# Fitting a minibinder to an Aha1-like domain

The surface covered by the binder combines a helical face, the sides of several strands and the loops nearby, with aromatic and aliphatic side chains lying among lysines and a glutamate. It belongs to an Activator of Hsp90 ATPase homologue 1/2-like C-terminal domain-containing protein from the Bacteroidota/Chlorobiota group. Every structure and binding outcome here comes from a prediction model, and none is measured.

Target sequence, possibly one domain of the protein: MTSEIISATPDREIVTTRIINETRDLVYSAWSDPDHLKNWWGPKGFTNTFHEFDLRPGGKWSFIMHGPEKGNYPNECEFTKVEKPSLIAWKRFSKPLFQVAVTFDEVSENSTKVVFKMIFDTAEECEKLKPFVVDKNEENFDKLEIELSKMK

Starting minibinder, 65 residues: MFKEVKASDIKEIKEKPIEFEYKGIPAYLFEDKDDNQYIAVNGKIYQIDFNIFNFGEDIVKELLK

The predicted pose of the binder on its target:
């Protein structure tokens, strides 16, 4: 497992960005509260069963993703940075192996820029996964916005 | 690229396969002890040359294309 990082060279990152018309505190809570996160995490048609969610540096995040085609995919992660309300980062111990950094920046009082980075050990790994994840990350953000509408 | 392999070429399986289906066709995603990854579908086994474990359904879609 490589060093804990939140940024790399562009050829090792897959970055999804969205400006969301919600406060930073609300957007952050959709990620930091497992009762909300479990409802929207994953692309279209995926649901979750969370086993552990210990949101602190070194804390475990263990869950099963249930795919729309009946697949059950175990996911094992460890949080590396938690800086409320601006940054959450973790690394994966289940395949595929990569690290994630999510940043939350206020654009205005009621608007938040979210940057979701998937960070790979090599450009080759990044390039191989990119065709499978780019559109799915956008679907995941669509689900996030639906969850946020229910949280107000 | 996916490469078809024989069951006899596969080393000891590390963990229970992930079972799923694509359009009603059962499929299995698994690893051997050397971290080689495979999909079994339609009576054939394919070795995967990249690490996309959570994307088994997308892999089968490409294989059956």
């Amino acid at each position: 497992m490589t060093s804990e990082i939140i940024s790399a060279t562009p050829d090792r990152e897959i970055v999804t960005t969205r400006i969301i018309n919600e406060t930073r505190d609300l957007v952050y809570s959709a990620w930091s509260d497992p009762d909300h996160l479990k409802n929207w995490w994953g692309p279209k048609g995926f649901t979750n069963t969370f086993h552990e969610f210990d949101l602190r540096p070194g804390g475990k995040w263990s869950f099963i993703m249930h795919g729309p085609e009946k697949g059950n995919y175990p996911n094992e992660c460890e949080f590396t940075k938690v800086e409320k309300p601006s940054l959450i980062a973790w690394k994966r111990f289940s395949k595929p192996l990569f690290q994630v950094a999510v940043t939350f920046d206020e654009v205005s009082e009621n608007s938040t820029k979210v940057v979701f980075k998937m960070i790979f050990d090599t450009a080759e790994e990044c390039e191989k996964l990119k065709p499978f994840v780019v559109d799915k990350n956008e679907e995941n953000f669509d689900k996030l916005e639906i969850e946020l509408s229910k949280m107000k | 690229m996916f490469k078809e392999v024989k069951a006899s070429d596969i080393k000891e399986i590390k963990e229970k396969p992930i079972e799923f289906e694509y359009k009603g066709i059962p499929a299995y995603l698994f690893e051997d002890k050397d971290d080689n990854q495979y999909i079994a579908v339609n009576g054939k086994i394919y070795q995967i040359d990249f690490n996309i474990f959570n994307f088994g359904e997308d892999i089968v879609k490409e294989l059956l294309k």

Swaps always refer to the binder. Each trial is built on, and compared with, the best design so far, called the working design.

## The binder's second strand, loop and helix

Trial 1 makes E19K, reversing a charge on the binder's second strand. The starting design has no reliable docked position, so E19 has no known partners. Predicted affinity is essentially unchanged, and the swap is dropped. The lysine only grazes target K70 and G71.

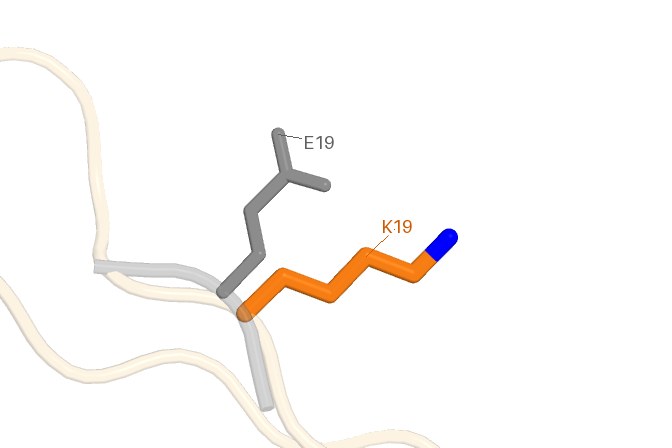
E19K, with no target residue near enough to draw; close-ups show old side chains in gray, new ones in orange and target residues in blue. These views use one predicted model apiece and draw its polar contacts as dashes; a bond that most other predictions lack is treated as absent in the text.

Trial 2, E19P+E57D, puts proline in that strand and shortens an acid in the helix, neither position having assignable contacts. The pair scores below the working design and is discarded. The complex stays uncertain. Proline lacks the backbone NH used in strand pairing, which may matter, but the swaps cannot be separated.

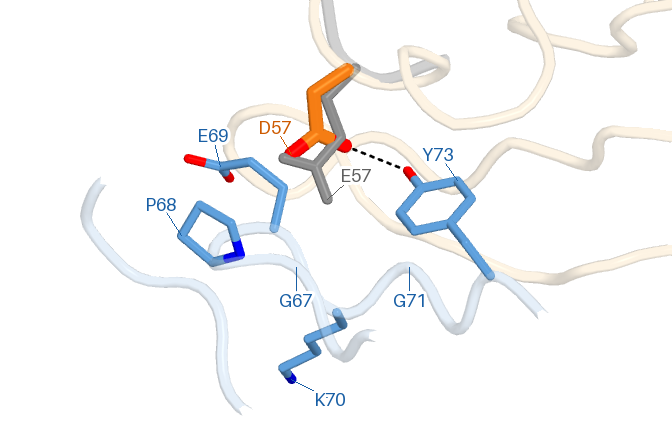
E57D beside target residues G67 to G71 and Y73.

Trial 3 shortens another strand glutamate with E21D, again with no known partners. The prediction hardly moves, and E21 stays. The binder still lacks a dependable placement.

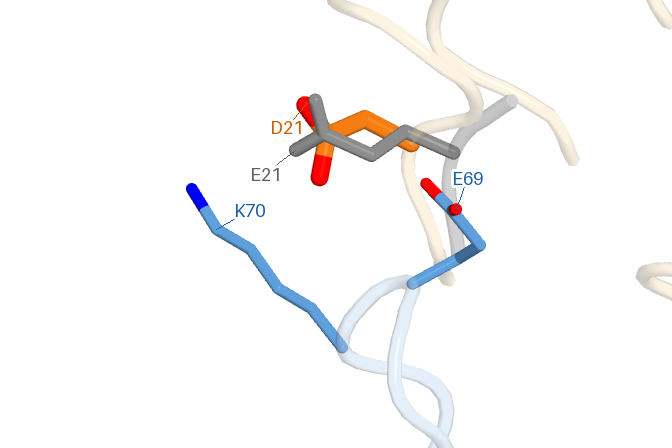
E21D near target E69 and K70.

In trial 4, E57K reverses the charge of the helix glutamate, whose contacts are still undefined. It scores level with the working design and is not kept. Without a settled complex, this says little about charge preference.

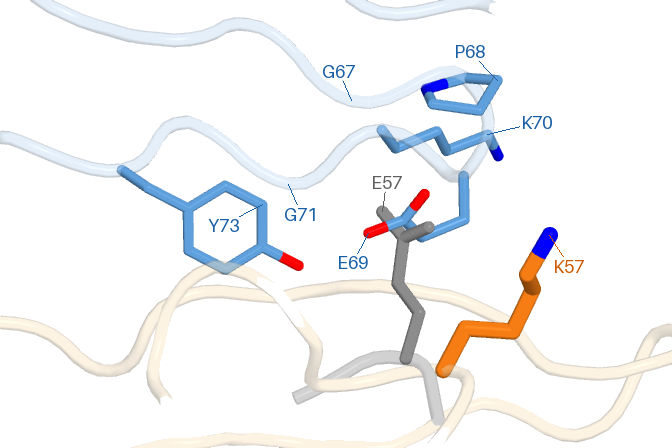
E57K alongside target residues G67 to G71 and Y73.

Trial 5, F53V, replaces a loop phenylalanine, also without assigned partners, with a small branched side chain. There is neither a predicted gain nor a loss, and F53 remains. Docking is still unresolved.

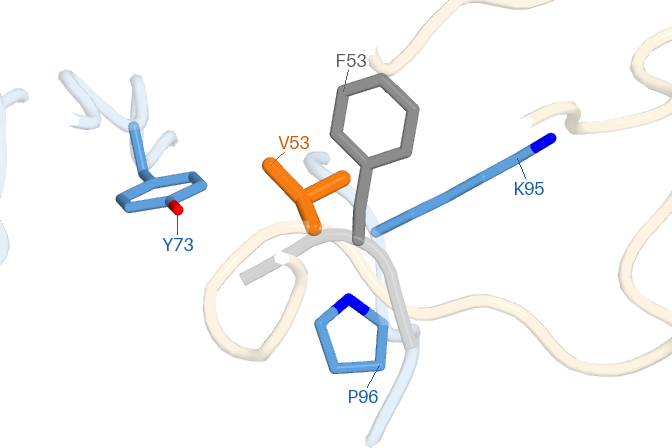
F53V near target Y73, K95 and P96.

Trial 6, N54I+G56A, changes a polar loop residue and a helix glycine, neither with defined contacts. The result is a large predicted gain, and this becomes the working design. The binder now has a definite placement, with I54 against target P43, F46, M65 and Y73, while A56 makes no consistent contact. Isoleucine plausibly suits this hydrophobic cluster better than an amide does, and alanine may steady the helix. Neither swap is tested alone, so they share the credit.

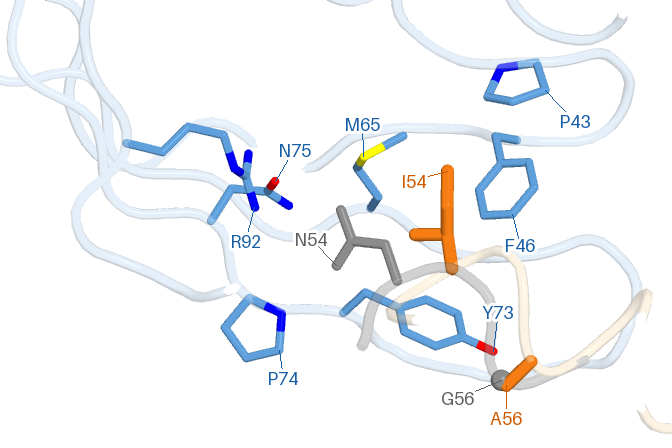
N54I+G56A with target P43, F46, M65, Y73 and neighbouring residues.

## Along the target's E69, K70 and helical face

Trial 7, F20Y, adds a hydroxyl to a strand phenylalanine that rests against target E69. Predicted affinity is much lower, so F20 stays. The binder no longer docks reliably. The hydroxyl may disturb packing within the binder or at the interface, but no contacts are available to show which.

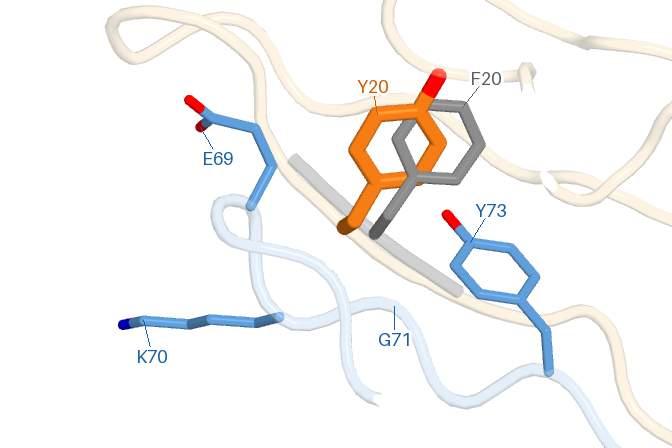
F20Y beside target E69, K70, G71 and Y73.

Trial 8 is E21Y+I59S. Binder E21 shares a backbone hydrogen bond with target E69 and lies against target K70, forming a salt bridge, while binder I59 touches target F132. The pair brings a predicted loss and is set aside. Y21 keeps the backbone bond and packing but cannot form the salt bridge, and S59 scarcely reaches F132. Losing either the charge pairing or the hydrophobic contact could be responsible.

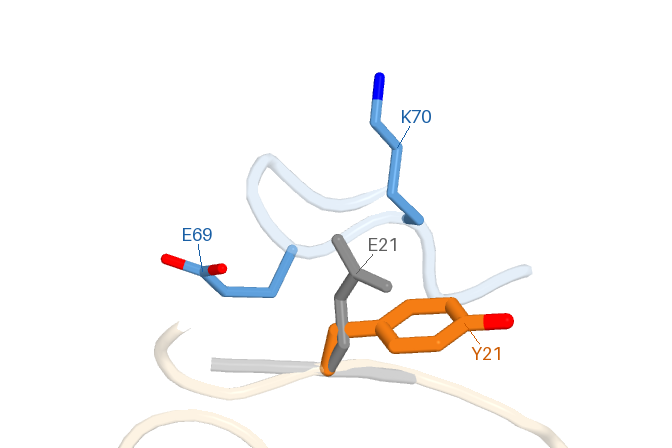
E21Y next to target E69 and K70.

Trial 9 combines F50W+K61R. In the binder's loop, F50 lies against target K128, L129 and F132; in its helix, K61 forms a salt bridge with target E69. This design scores far below the working design and is dropped. Neither new residue holds a steady contact, and binder D49 loses its backbone hydrogen bond to K128. Tryptophan may be too bulky for the helical face, though arginine could also contribute to the loss.

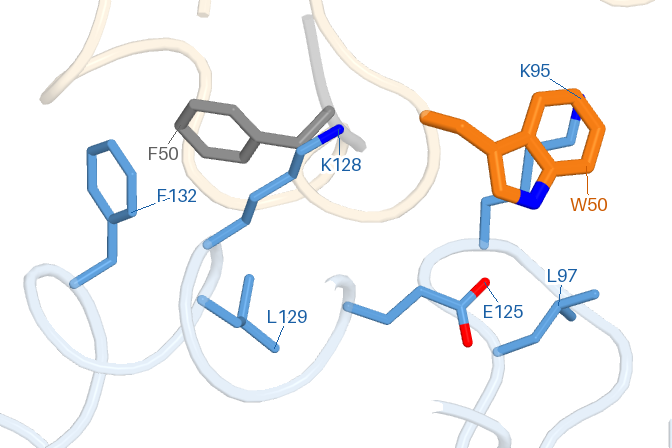
F50W with target K95, L97, E125, K128, L129 and F132.

Trial 10, I59V, trims one carbon from the helix residue that touches target F132. Predicted affinity is higher, and V59 joins the working design. Valine still packs against F132, so the contacts alone do not explain the gain. A shorter hydrophobic side chain may let the ring sit more comfortably.

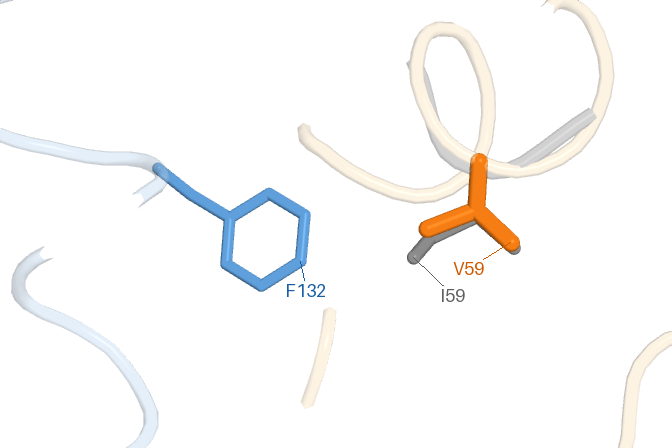
I59V beside target F132.

Trial 11 makes E57S. The glutamate lies against target G67, E69 and Y73, and hydrogen bonds to Y73 and the backbones of E69 and G71. Serine scores above it and is carried forward. S57 makes just a hydrogen bond to E69, while elsewhere binder A56 meets target Y73, D58 meets target F132 and D35 meets target K95. Removing a long acid from beside E69 may ease repulsion and let the helix settle. The earlier swaps at 57 lacked a reliable complex, so they hardly test this idea.

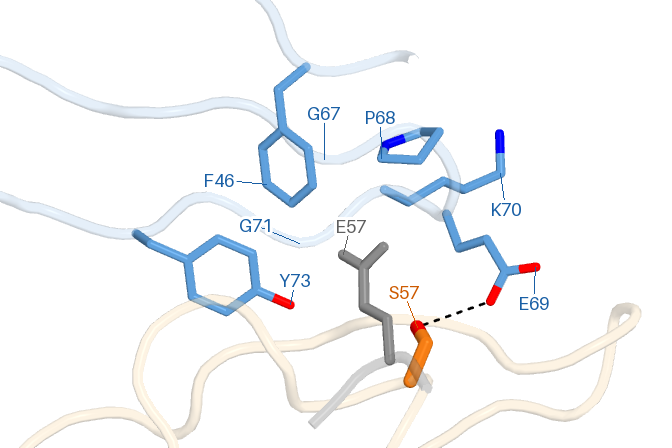
E57S among target F46, residues G67 to G71 and Y73.

## The binder's loop across the hydrophobic surface

Trial 12, F50G, removes the ring that lies on target K128, L129 and F132. A large predicted loss follows, and F50 is retained. Glycine only brushes K128, and binder D49 again loses its backbone bond to that residue. Together with the tryptophan trial, this suggests that a ring of phenylalanine's size fits the helical face and positions the loop.

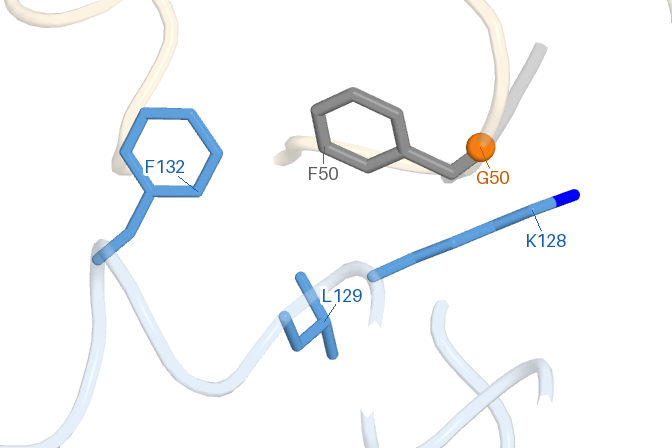
F50G facing target K128, L129 and F132.

Trial 13 is I54P+S57E. Binder I54 contacts target P43, F46, M65 and Y73, and binder S57 hydrogen bonds to target E69. Predicted affinity is far lower, and both swaps are dropped. Proline keeps the other partners but loses P43, and binder F55 comes away from target L129. E57 recovers most of its former contacts. Trial 11 already counts against that glutamate; proline may add to the loss by constraining the loop, but its share is unknown.

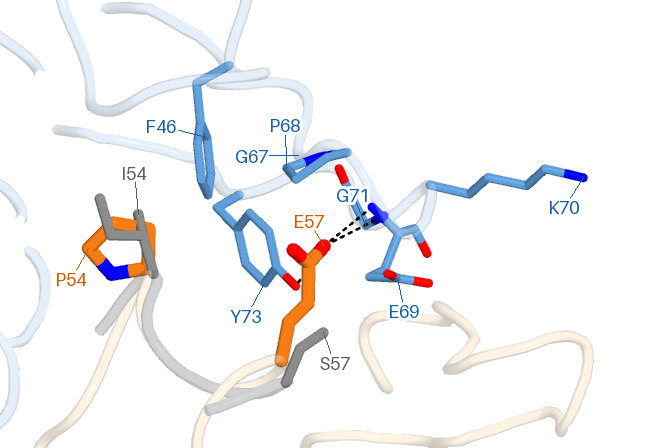
S57E with target F46, residues G67 to G71 and Y73.

Trial 14, F53G, removes the side chain now lying against target R92, P96 and F98. It scores below the working design, which stays unchanged. Glycine makes only glancing contact with target Y73, K95 and P96. The likely cost is the lost ring, which offers a broad surface to proline, another aromatic ring and the arginine side chain.

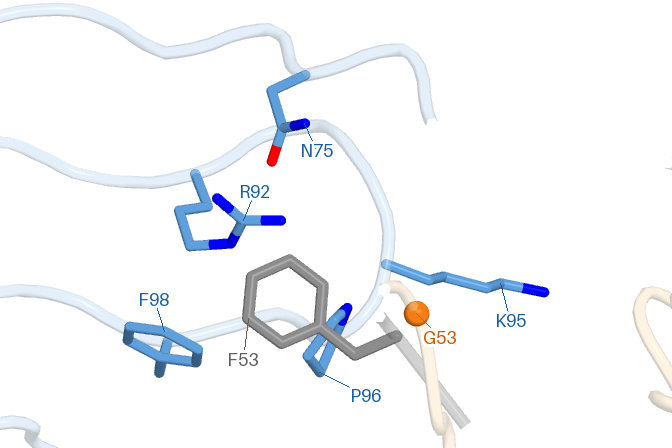
F53G near target N75, R92, K95, P96 and F98.

## The target's lysines and nearby aromatic rings

Trial 15 makes E21F+N51Y. Binder E21 bonds backbone to backbone with target E69 and touches K70, while binder N51 rests on target K95 and P96. The combination gives a predicted loss and is not kept. Both rings preserve those contacts, and binder E19 gains a salt bridge with K70, but binder S57 loses its hydrogen bond to E69. The strand may have shifted at the helix's expense.

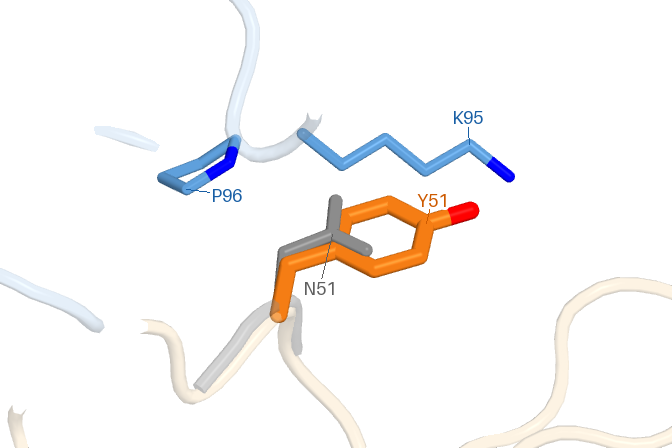
N51Y beside target K95 and P96.

Trial 16 tests E21F alone, replacing the same glutamate beside target E69 and K70. Predicted affinity is lower, so E21 stays. The backbone bond and K70 packing survive, but binder S57 again loses its hydrogen bond. E21F is therefore sufficient for a loss, leaving the effect of N51Y unclear. An acid probably suits the neighbouring lysine better than either ring tried here.

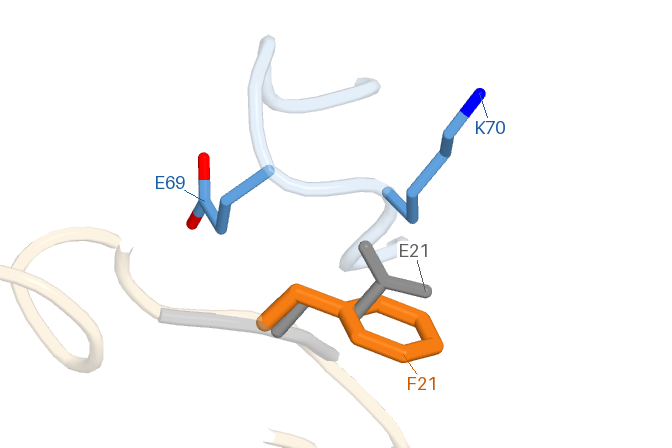
E21F next to target E69 and K70.

Trial 17, V59M, lengthens the side chain that packs against target F132. The design scores far below the working design and is discarded. Methionine makes only marginal contact with F132, and binder A56 leaves target Y73. Across serine, valine, isoleucine and methionine, the pattern suggests a site suited to a compact, branched hydrophobic residue.

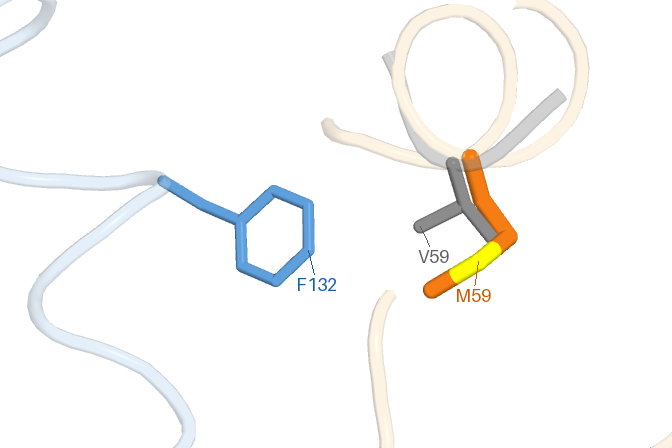
V59M near target F132.

Trial 18 repeats F53V, now with the phenylalanine resting on target R92, P96 and F98. This time there is a large predicted loss, and F53 stays. Valine contacts target Y73, K95 and P96 but misses R92 and F98, and binder A56 loses Y73. Like glycine, it seems unable to span the site, though the contacts do not explain why it fares worse. The same swap was neutral in trial 5, probably because there was no settled interface to disrupt.

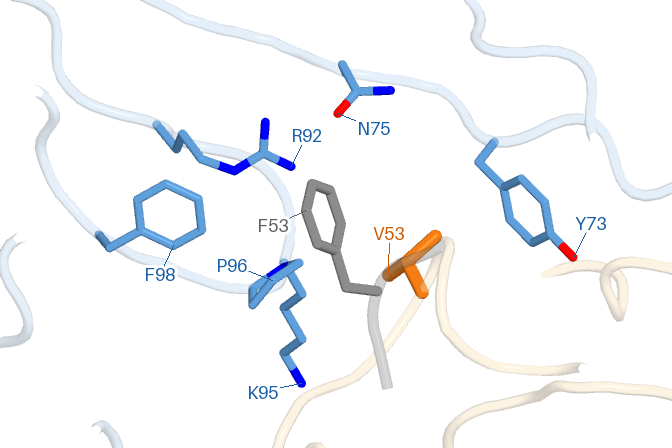
F53V with target Y73, N75, R92, K95, P96 and F98.

## The assembled interface

The best design comes from trial 11 and carries N54I+G56A+E57S+I59V. It scores far above the starting design, and its interface is predicted with confidence.

Final sequence: MFKEVKASDIKEIKEKPIEFEYKGIPAYLFEDKDDNQYIAVNGKIYQIDFNIFIFASDVVKELLK

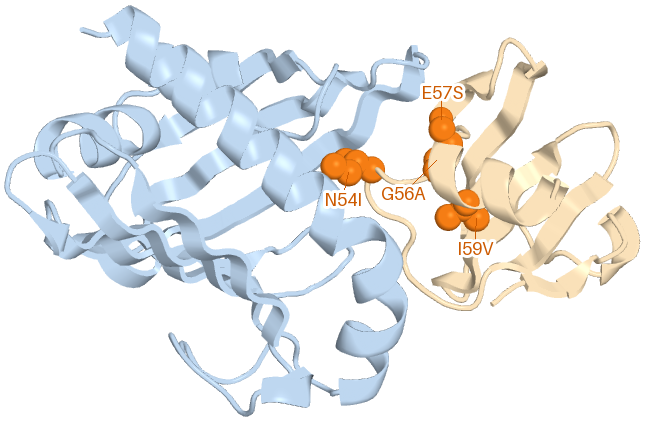
The whole final complex, with the target in pale blue, the binder in pale orange and side chains that differ from the start as orange spheres.

The predictions favor a binder loop that spreads hydrophobic side chains across the target. That means phenylalanine at binder position 50 against target K128, L129 and F132, phenylalanine at 53 against target R92, P96 and F98, and isoleucine at 54 against target P43, F46, M65 and Y73, although I54 was introduced only together with A56. Binder F55, never varied, covers target L129, F132, V133 and K136.

In the binder's helix, they favor small residues: alanine at 56 by target Y73, serine at 57 by target E69 and valine at 59 on target F132. Around the edge, binder acids meet target lysines, with E21 at K70, E31 and D35 at K95, D49 at K128 and D58 at K136. Of these acids, only E21 was varied.

The predictions argue against shrinking the rings at binder positions 50 or 53, adding a hydroxyl at 20, placing a ring at 21, and using glutamate at 57 or methionine at 59. Tryptophan at 50, proline at 54 and serine at 59 are also suspect, though each was tried only in a pair.